The target is a SEC63 domain-containing protein from Colletotrichum.

Target sequence: MASLVEHGVKTVRRLAEMDFFHIERVLSRNPPFGQKIVRSLAHFPRLVLAVDIPKRDEGPKSGIIVRAILGCSNREAPVWKKTTPWVTMAAETSDGRLVFFWKGKVKSLMPTKDLVFAIEAVKGEKVFVWASCEEIAGTYVTGEVTV

Starting nanobody sequence: QVQLVESGGGLVQAGGSLRLSCAASGRLSDNYVVGWYRQAPGKQRELVAAIFSGDLTYYGDFVKGRFTISRGNAKNTVYLQMNSLSVEDTAVYYCAALDLSGGPKNVYDEDNVDYWGQGTQVTVSS

Computed backbone of the complex, before any changes:
């Protein structure tokens, strides 16, 4: 790990994107060491998240519609400890209210899943959205919209 | 207990219009969604439009401004006005209701639907 950081590889995601030969060259290790690393990382879940407000209507002021597009960019559904990982997503307003919670299997996000819900919020508030795989560090992603 | 009854389906020429109605028997909660979903042969059911109790509306991307969801004066009826229909709109259209008294629900998760209507067939001929 220290040698990888010295060469600008600081995250599991960055490492999972490198090819075998590049990894072996950076670590000064013989084949098939890089191949073993790449194979292990193929199942590390790579989440993506985009958040917007699809309709900014001037109607009733007690609510807005939020769209979160949550996805997994892995080529095949990740398997972690012999099971498909669970993903949680939550939304919080800038005043600290938890306004949405969702849980599902990472396979249901491939390639993407739309999550559309209404929340109570006023203009000028921020809505923070984040998602991660349960029990797998380094998988979280975040998004933000202003009402 | 709530029952939903769709009406207004039928055969229409491409470019034409139809108006679907969904009548609810029984009382919906103060916080709910009424949505229209459709299923074409061999395809998964998909969200067409949703109207929330505060009259916020949402449309699936394929709608592209052609459809309008609205609530009737009696508030127990929801309409889907469908304009500029094409053969790709041929499907069974289902009315659905989601009870939001326990908090927000994702309208794209069919498991969140508490009540389904029987469906009404829309067929668009070229």

The structures and the direction of each change in binding are computed predictions, and none has been checked by measurement.

The first candidate changes K to P at position 105, in the nanobody's CDR3 loop, where the lysine only grazes target F100, V116 and F117. The predicted effect is neutral, and the starting design remains the current lead. The proline brushes target F101 as the binder shifts. Binder F52 gains packing against target V116 and F117, while binder T57 loses its hydrogen bond to target K55, so gains and losses may roughly cancel.

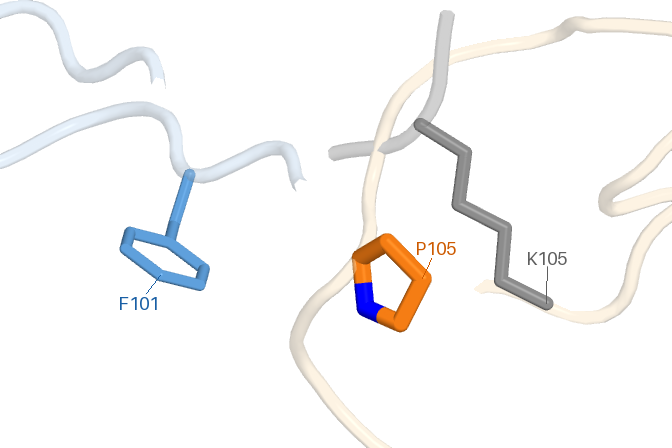
K to P at position 105 near target F101, with the old binder laid onto the new pose, the old side chain gray, the new one orange and the target blue. The close-ups each come from a single predicted structure, whose polar contacts are dashed; the text goes by what most predictions agree on, which may be fewer bonds.

In CDR2, binder L56 rests against target G63, I64 and I65. Substituting L to H at position 56 is predicted to destabilize the complex severely. The candidate has no reliable placement on the target, so its contacts are uncertain, but a polar ring is probably a poor partner for this aliphatic patch.

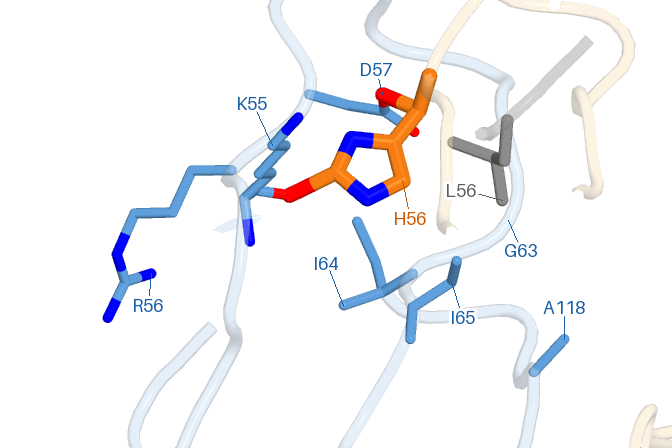
L to H at position 56, with target residues including G63, I64 and I65.

The next candidate changes K to W at position 105, putting a large aromatic where lysine skims target F100, V116 and F117. It comes out level with the current lead and is not kept. The tryptophan packs against target F101, but the binder moves and its N106 loses a hydrogen bond to the backbone of target V116. The new packing seems to be a trade with no net benefit.

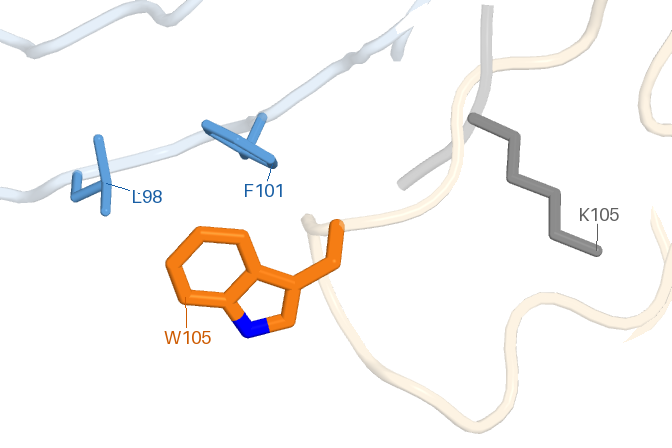
K to W at position 105 near target L98 and F101, with the old binder laid onto the new pose.

Changing L to I at position 56 keeps the size and hydrophobicity of the side chain that meets target G63, I64 and I65. The modelled interface deteriorates sharply, with no dependable binding arrangement. Isoleucine branches closer to the backbone than leucine, which suggests that shape matters here as well as greasiness.

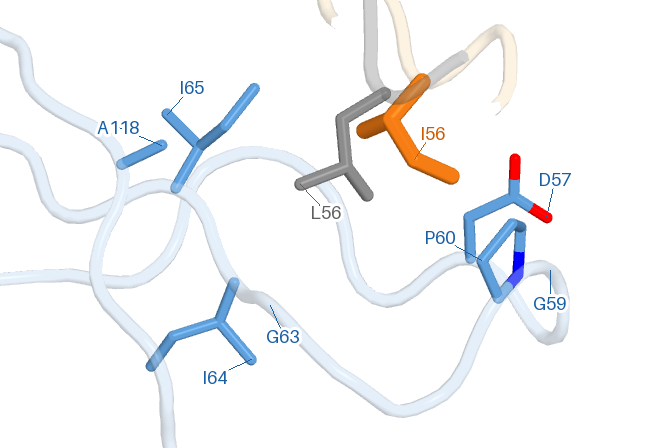
L to I at position 56, laid onto the earlier pose near target G63, I64 and I65.

Also in CDR2, binder Y58 lies against target P54, I65 and V116. With Y to I at position 58, the candidate comes out far behind in the prediction and cannot be placed with confidence. A short, branched side chain probably cannot span the surface that the tyrosine ring covers.

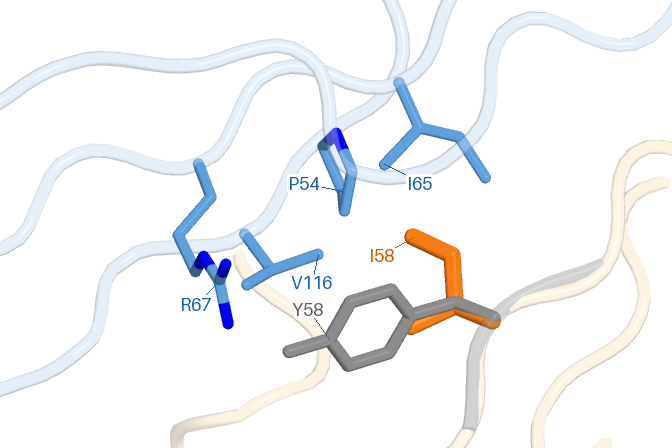
Y to I at position 58, laid onto the earlier pose with target P54, I65, R67 and V116.

Another candidate substitutes L to F at position 56, offering target G63, I64 and I65 a larger hydrophobic partner than leucine. The predicted effect is strongly negative, and the binding geometry is again uncertain. Taken with histidine and isoleucine, this points to a close fit around leucine that neither a ring nor a different branch reproduces.

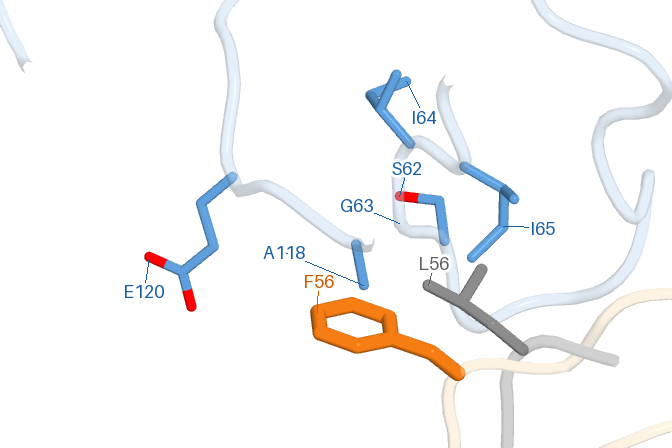
L to F at position 56, with target residues including G63, I64, I65 and A118.

Binder S53, in CDR2, makes no consistent contact with the target. The substitution S to P at position 53 is predicted to stabilize the complex greatly, and this candidate becomes the current lead. Proline has no lasting target contact either, but its neighbour, binder F52, now also packs against target F117. Because proline restricts the backbone, it may hold the loop in a shape that presents F52 well.

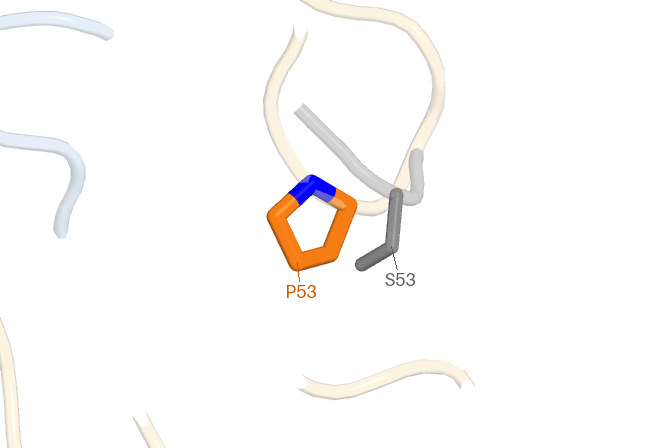
S to P at position 53, with no target residue close enough to be drawn.

With P53 in place, the next substitution is K to Y at position 105, where the lysine still lightly touches target F100, V116 and F117. The candidate comes out behind in the prediction. Tyrosine settles against target F101 and the binder shifts, costing binder N106 and V107 their hydrogen bonds to the backbone of target V116. New packing by V107 against target F100 and W102 apparently does not make up for them.

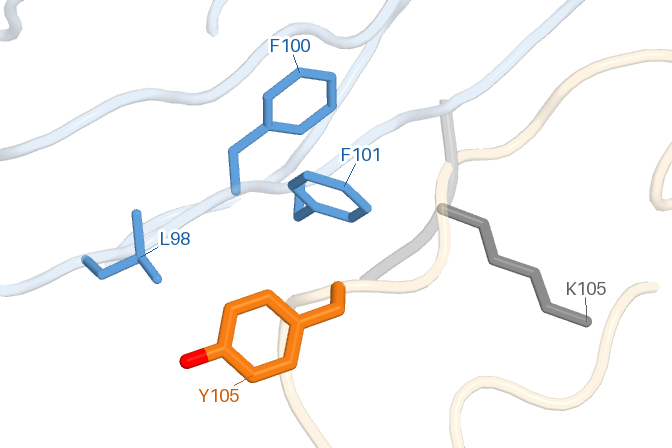
K to Y at position 105 near target L98, F100 and F101, with the old binder laid onto the new pose.

In the current lead, binder F52 sits against target I65, F117 and A118. Changing F to D at position 52 has a large negative predicted effect and leaves no trustworthy pose. The likely cost is twofold: the ring's packing disappears, and a charge that prefers water faces a hydrophobic surface.

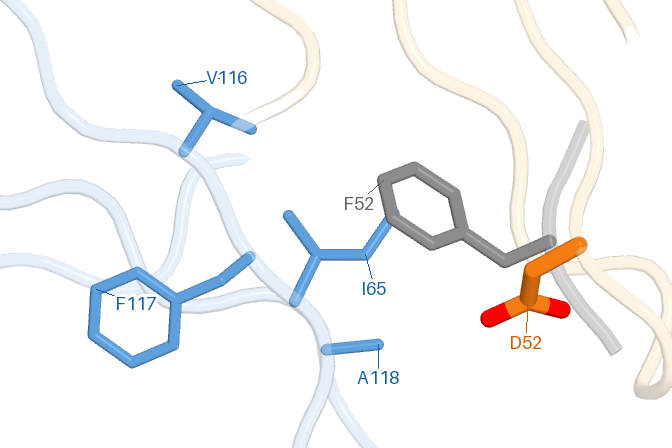
F to D at position 52, laid onto the earlier pose with target I65, V116, F117 and A118.

In CDR1, V to S at position 33 replaces a valine that has no persistent contact with the target. The modelled interface improves, and S33 joins P53 in the current lead. The serine makes no regular contact either, but binder P104 gains packing against target V99, F117 and A118, while binder F52 lets go of F117. The effect looks indirect, perhaps because a smaller residue lets CDR3 settle differently.

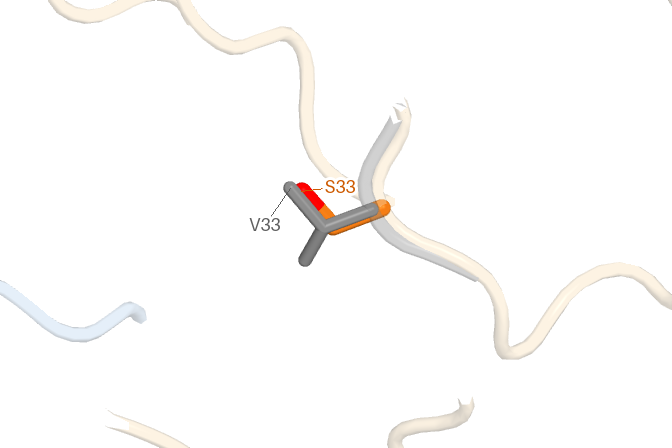
V to S at position 33, with no target residue near enough to show.

Binder P104, in CDR3, now nestles against target V99, F117, A118 and I119. Substituting P to M at position 104 is predicted to destabilize the complex markedly. Methionine keeps target A118 and reaches F100, but gives up the rest of that patch. A flexible chain probably replaces neither proline's compact fit nor its restraint on the loop.

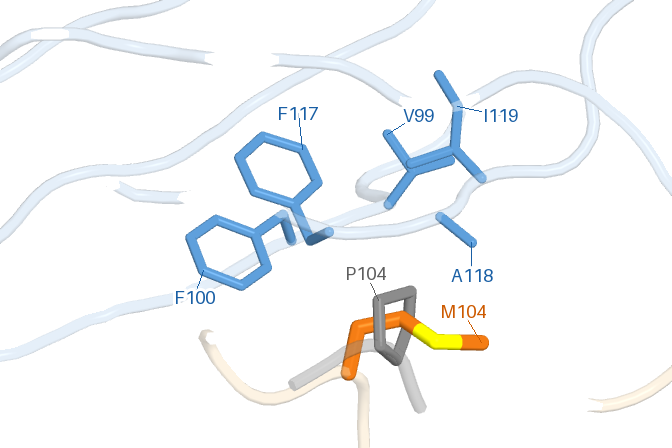
P to M at position 104, with target V99, F100, F117, A118 and I119.

Further along CDR3, binder V107 packs against target V116, and their backbones share a hydrogen bond. V to I at position 107 leaves the prediction essentially unchanged, so the current lead keeps valine. Isoleucine makes the same contacts. The hydrogen bond does not involve the side chain, and the extra carbon appears to add little.

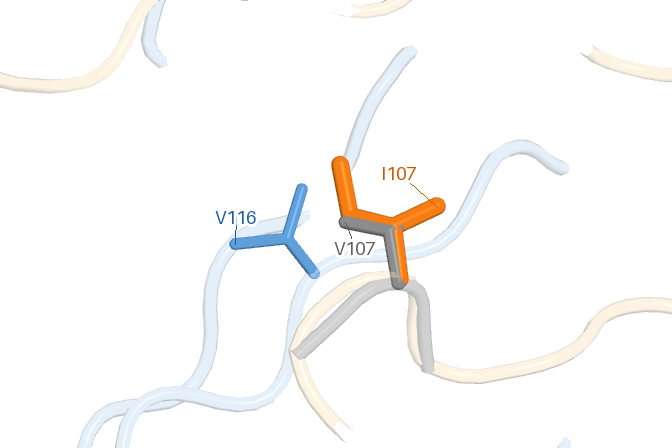
V to I at position 107, beside target V116.

Next door, binder N106 forms hydrogen bonds to the backbone of target D114 and V116 and leans on L115. With N to I at position 106, the modelled interface deteriorates badly. Isoleucine only brushes target F101, the binder shifts, and its P104 loses target F117 and A118. A hydrocarbon side chain cannot make asparagine's hydrogen bonds, which probably help align CDR3 with this target strand.

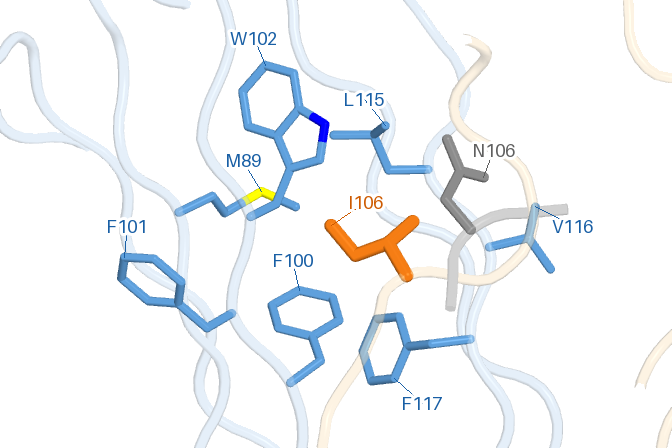
N to I at position 106, with target residues including F101, L115 and V116.

The substitution Y to T at position 108 puts a small polar residue in CDR3 where tyrosine lies against target D114 and V116. The predicted effect is positive, and T108 is carried into the current lead. Threonine still packs against V116 and adds a hydrogen bond to the backbone of D114. Binder N106 loses its own bond to that backbone, and binder P104 loses target V99 and F117. A short hydroxyl-bearing side chain may suit the strand well enough to outweigh those losses.

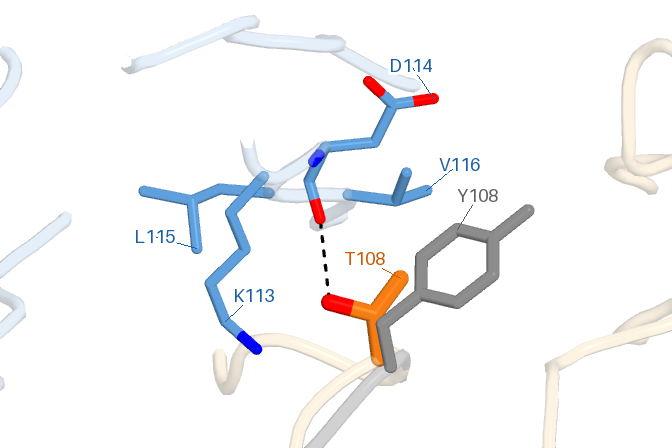
Y to T at position 108, with target K113, D114, L115 and V116.

Binder N106 now touches target L115 and hydrogen-bonds to the backbone of target V116. A candidate with N to W at position 106 falls far behind in the prediction. Tryptophan packs broadly against target F100, W102, K113 and L115, but the hydrogen bond is gone, and binder D109 loses its salt bridge to K113. As with isoleucine, hydrophobic bulk seems a poor exchange for a well-placed polar group.

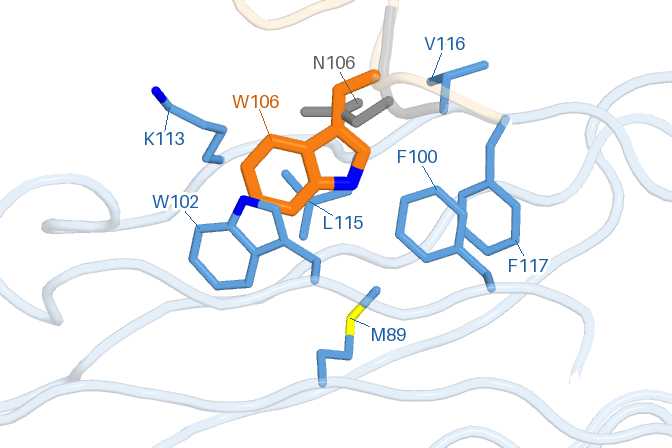
N to W at position 106, with target residues including F100, W102, K113 and L115.

Back in CDR2, F to I at position 52 replaces the ring resting on target I65 and A118 with a smaller hydrophobic side chain. This is predicted to destabilize the complex substantially. Isoleucine retains only I65. Elsewhere, binder N106 regains its bond to the backbone of target D114, while binder D109 loses its hydrogen bond to target W102. Alongside the aspartate result, this suggests that the position needs phenylalanine's reach or flat shape as well as its hydrophobicity.

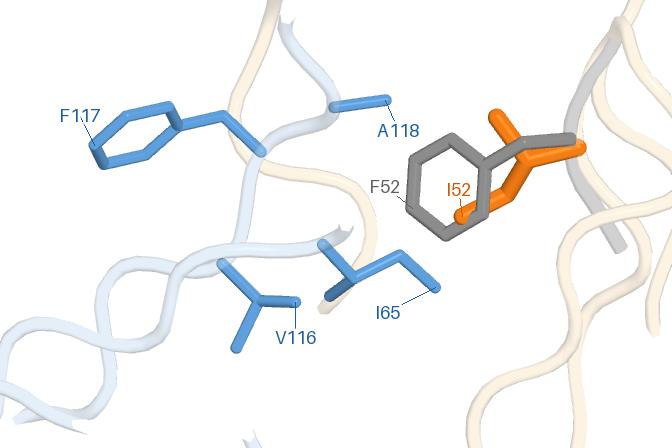
F to I at position 52, with target I65, V116, F117 and A118.

The best design in the series combines V to S at position 33, S to P at position 53 and Y to T at position 108. It comes out far ahead of the starting nanobody in the prediction, and its interface is modelled with confidence.

Final sequence: QVQLVESGGGLVQAGGSLRLSCAASGRLSDNYSVGWYRQAPGKQRELVAAIFPGDLTYYGDFVKGRFTISRGNAKNTVYLQMNSLSVEDTAVYYCAALDLSGGPKNVTDEDNVDYWGQGTQVTVSS

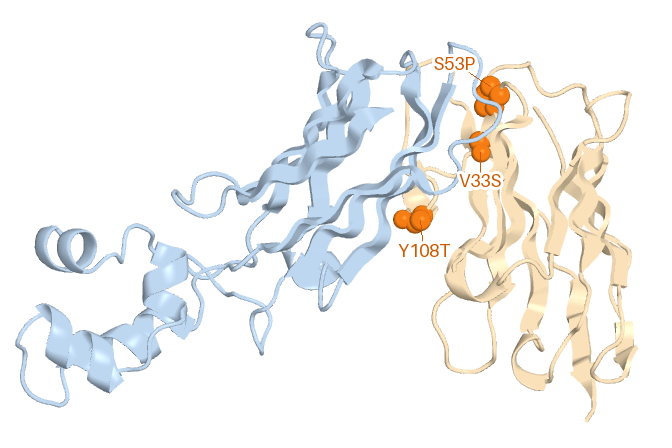
The whole final complex, with the target pale blue, the binder pale orange and the side chains that differ from the start as orange spheres.

The predictions favor a binder that pairs closely fitted hydrophobic packing with hydrogen bonds along a target strand. In CDR2, that means the F52 ring against target I65 and A118, L56 against target G63, I64 and I65, and the Y58 ring across target P54, I65 and V116. Every replacement tried at these positions carries a large predicted cost, even isoleucine for leucine.

In CDR3, the predictions favor small polar side chains at 106 and 108, with asparagine bonding to the backbone of target V116 and threonine to that of target D114. Between them, either valine or isoleucine supports the backbone pairing with V116, and a compact proline at 104 meets target A118. The final model also has salt bridges from binder D61 to target R67 and from binder D109 to target K113, though neither aspartate is varied here, and D61 sits close to the like charge of target D114. Away from direct contact, proline at 53 and serine at 33 are preferred, probably for their influence on loop shape.

The changes to avoid, by these predictions, are shrinking the CDR2 aromatics, putting a charge against their hydrophobic patch, reshaping L56, and trading P104 or N106 for a larger hydrophobic residue. Reaching for target F101 from binder position 105 shifts the pose without any predicted gain, so extra packing is best judged by what it displaces.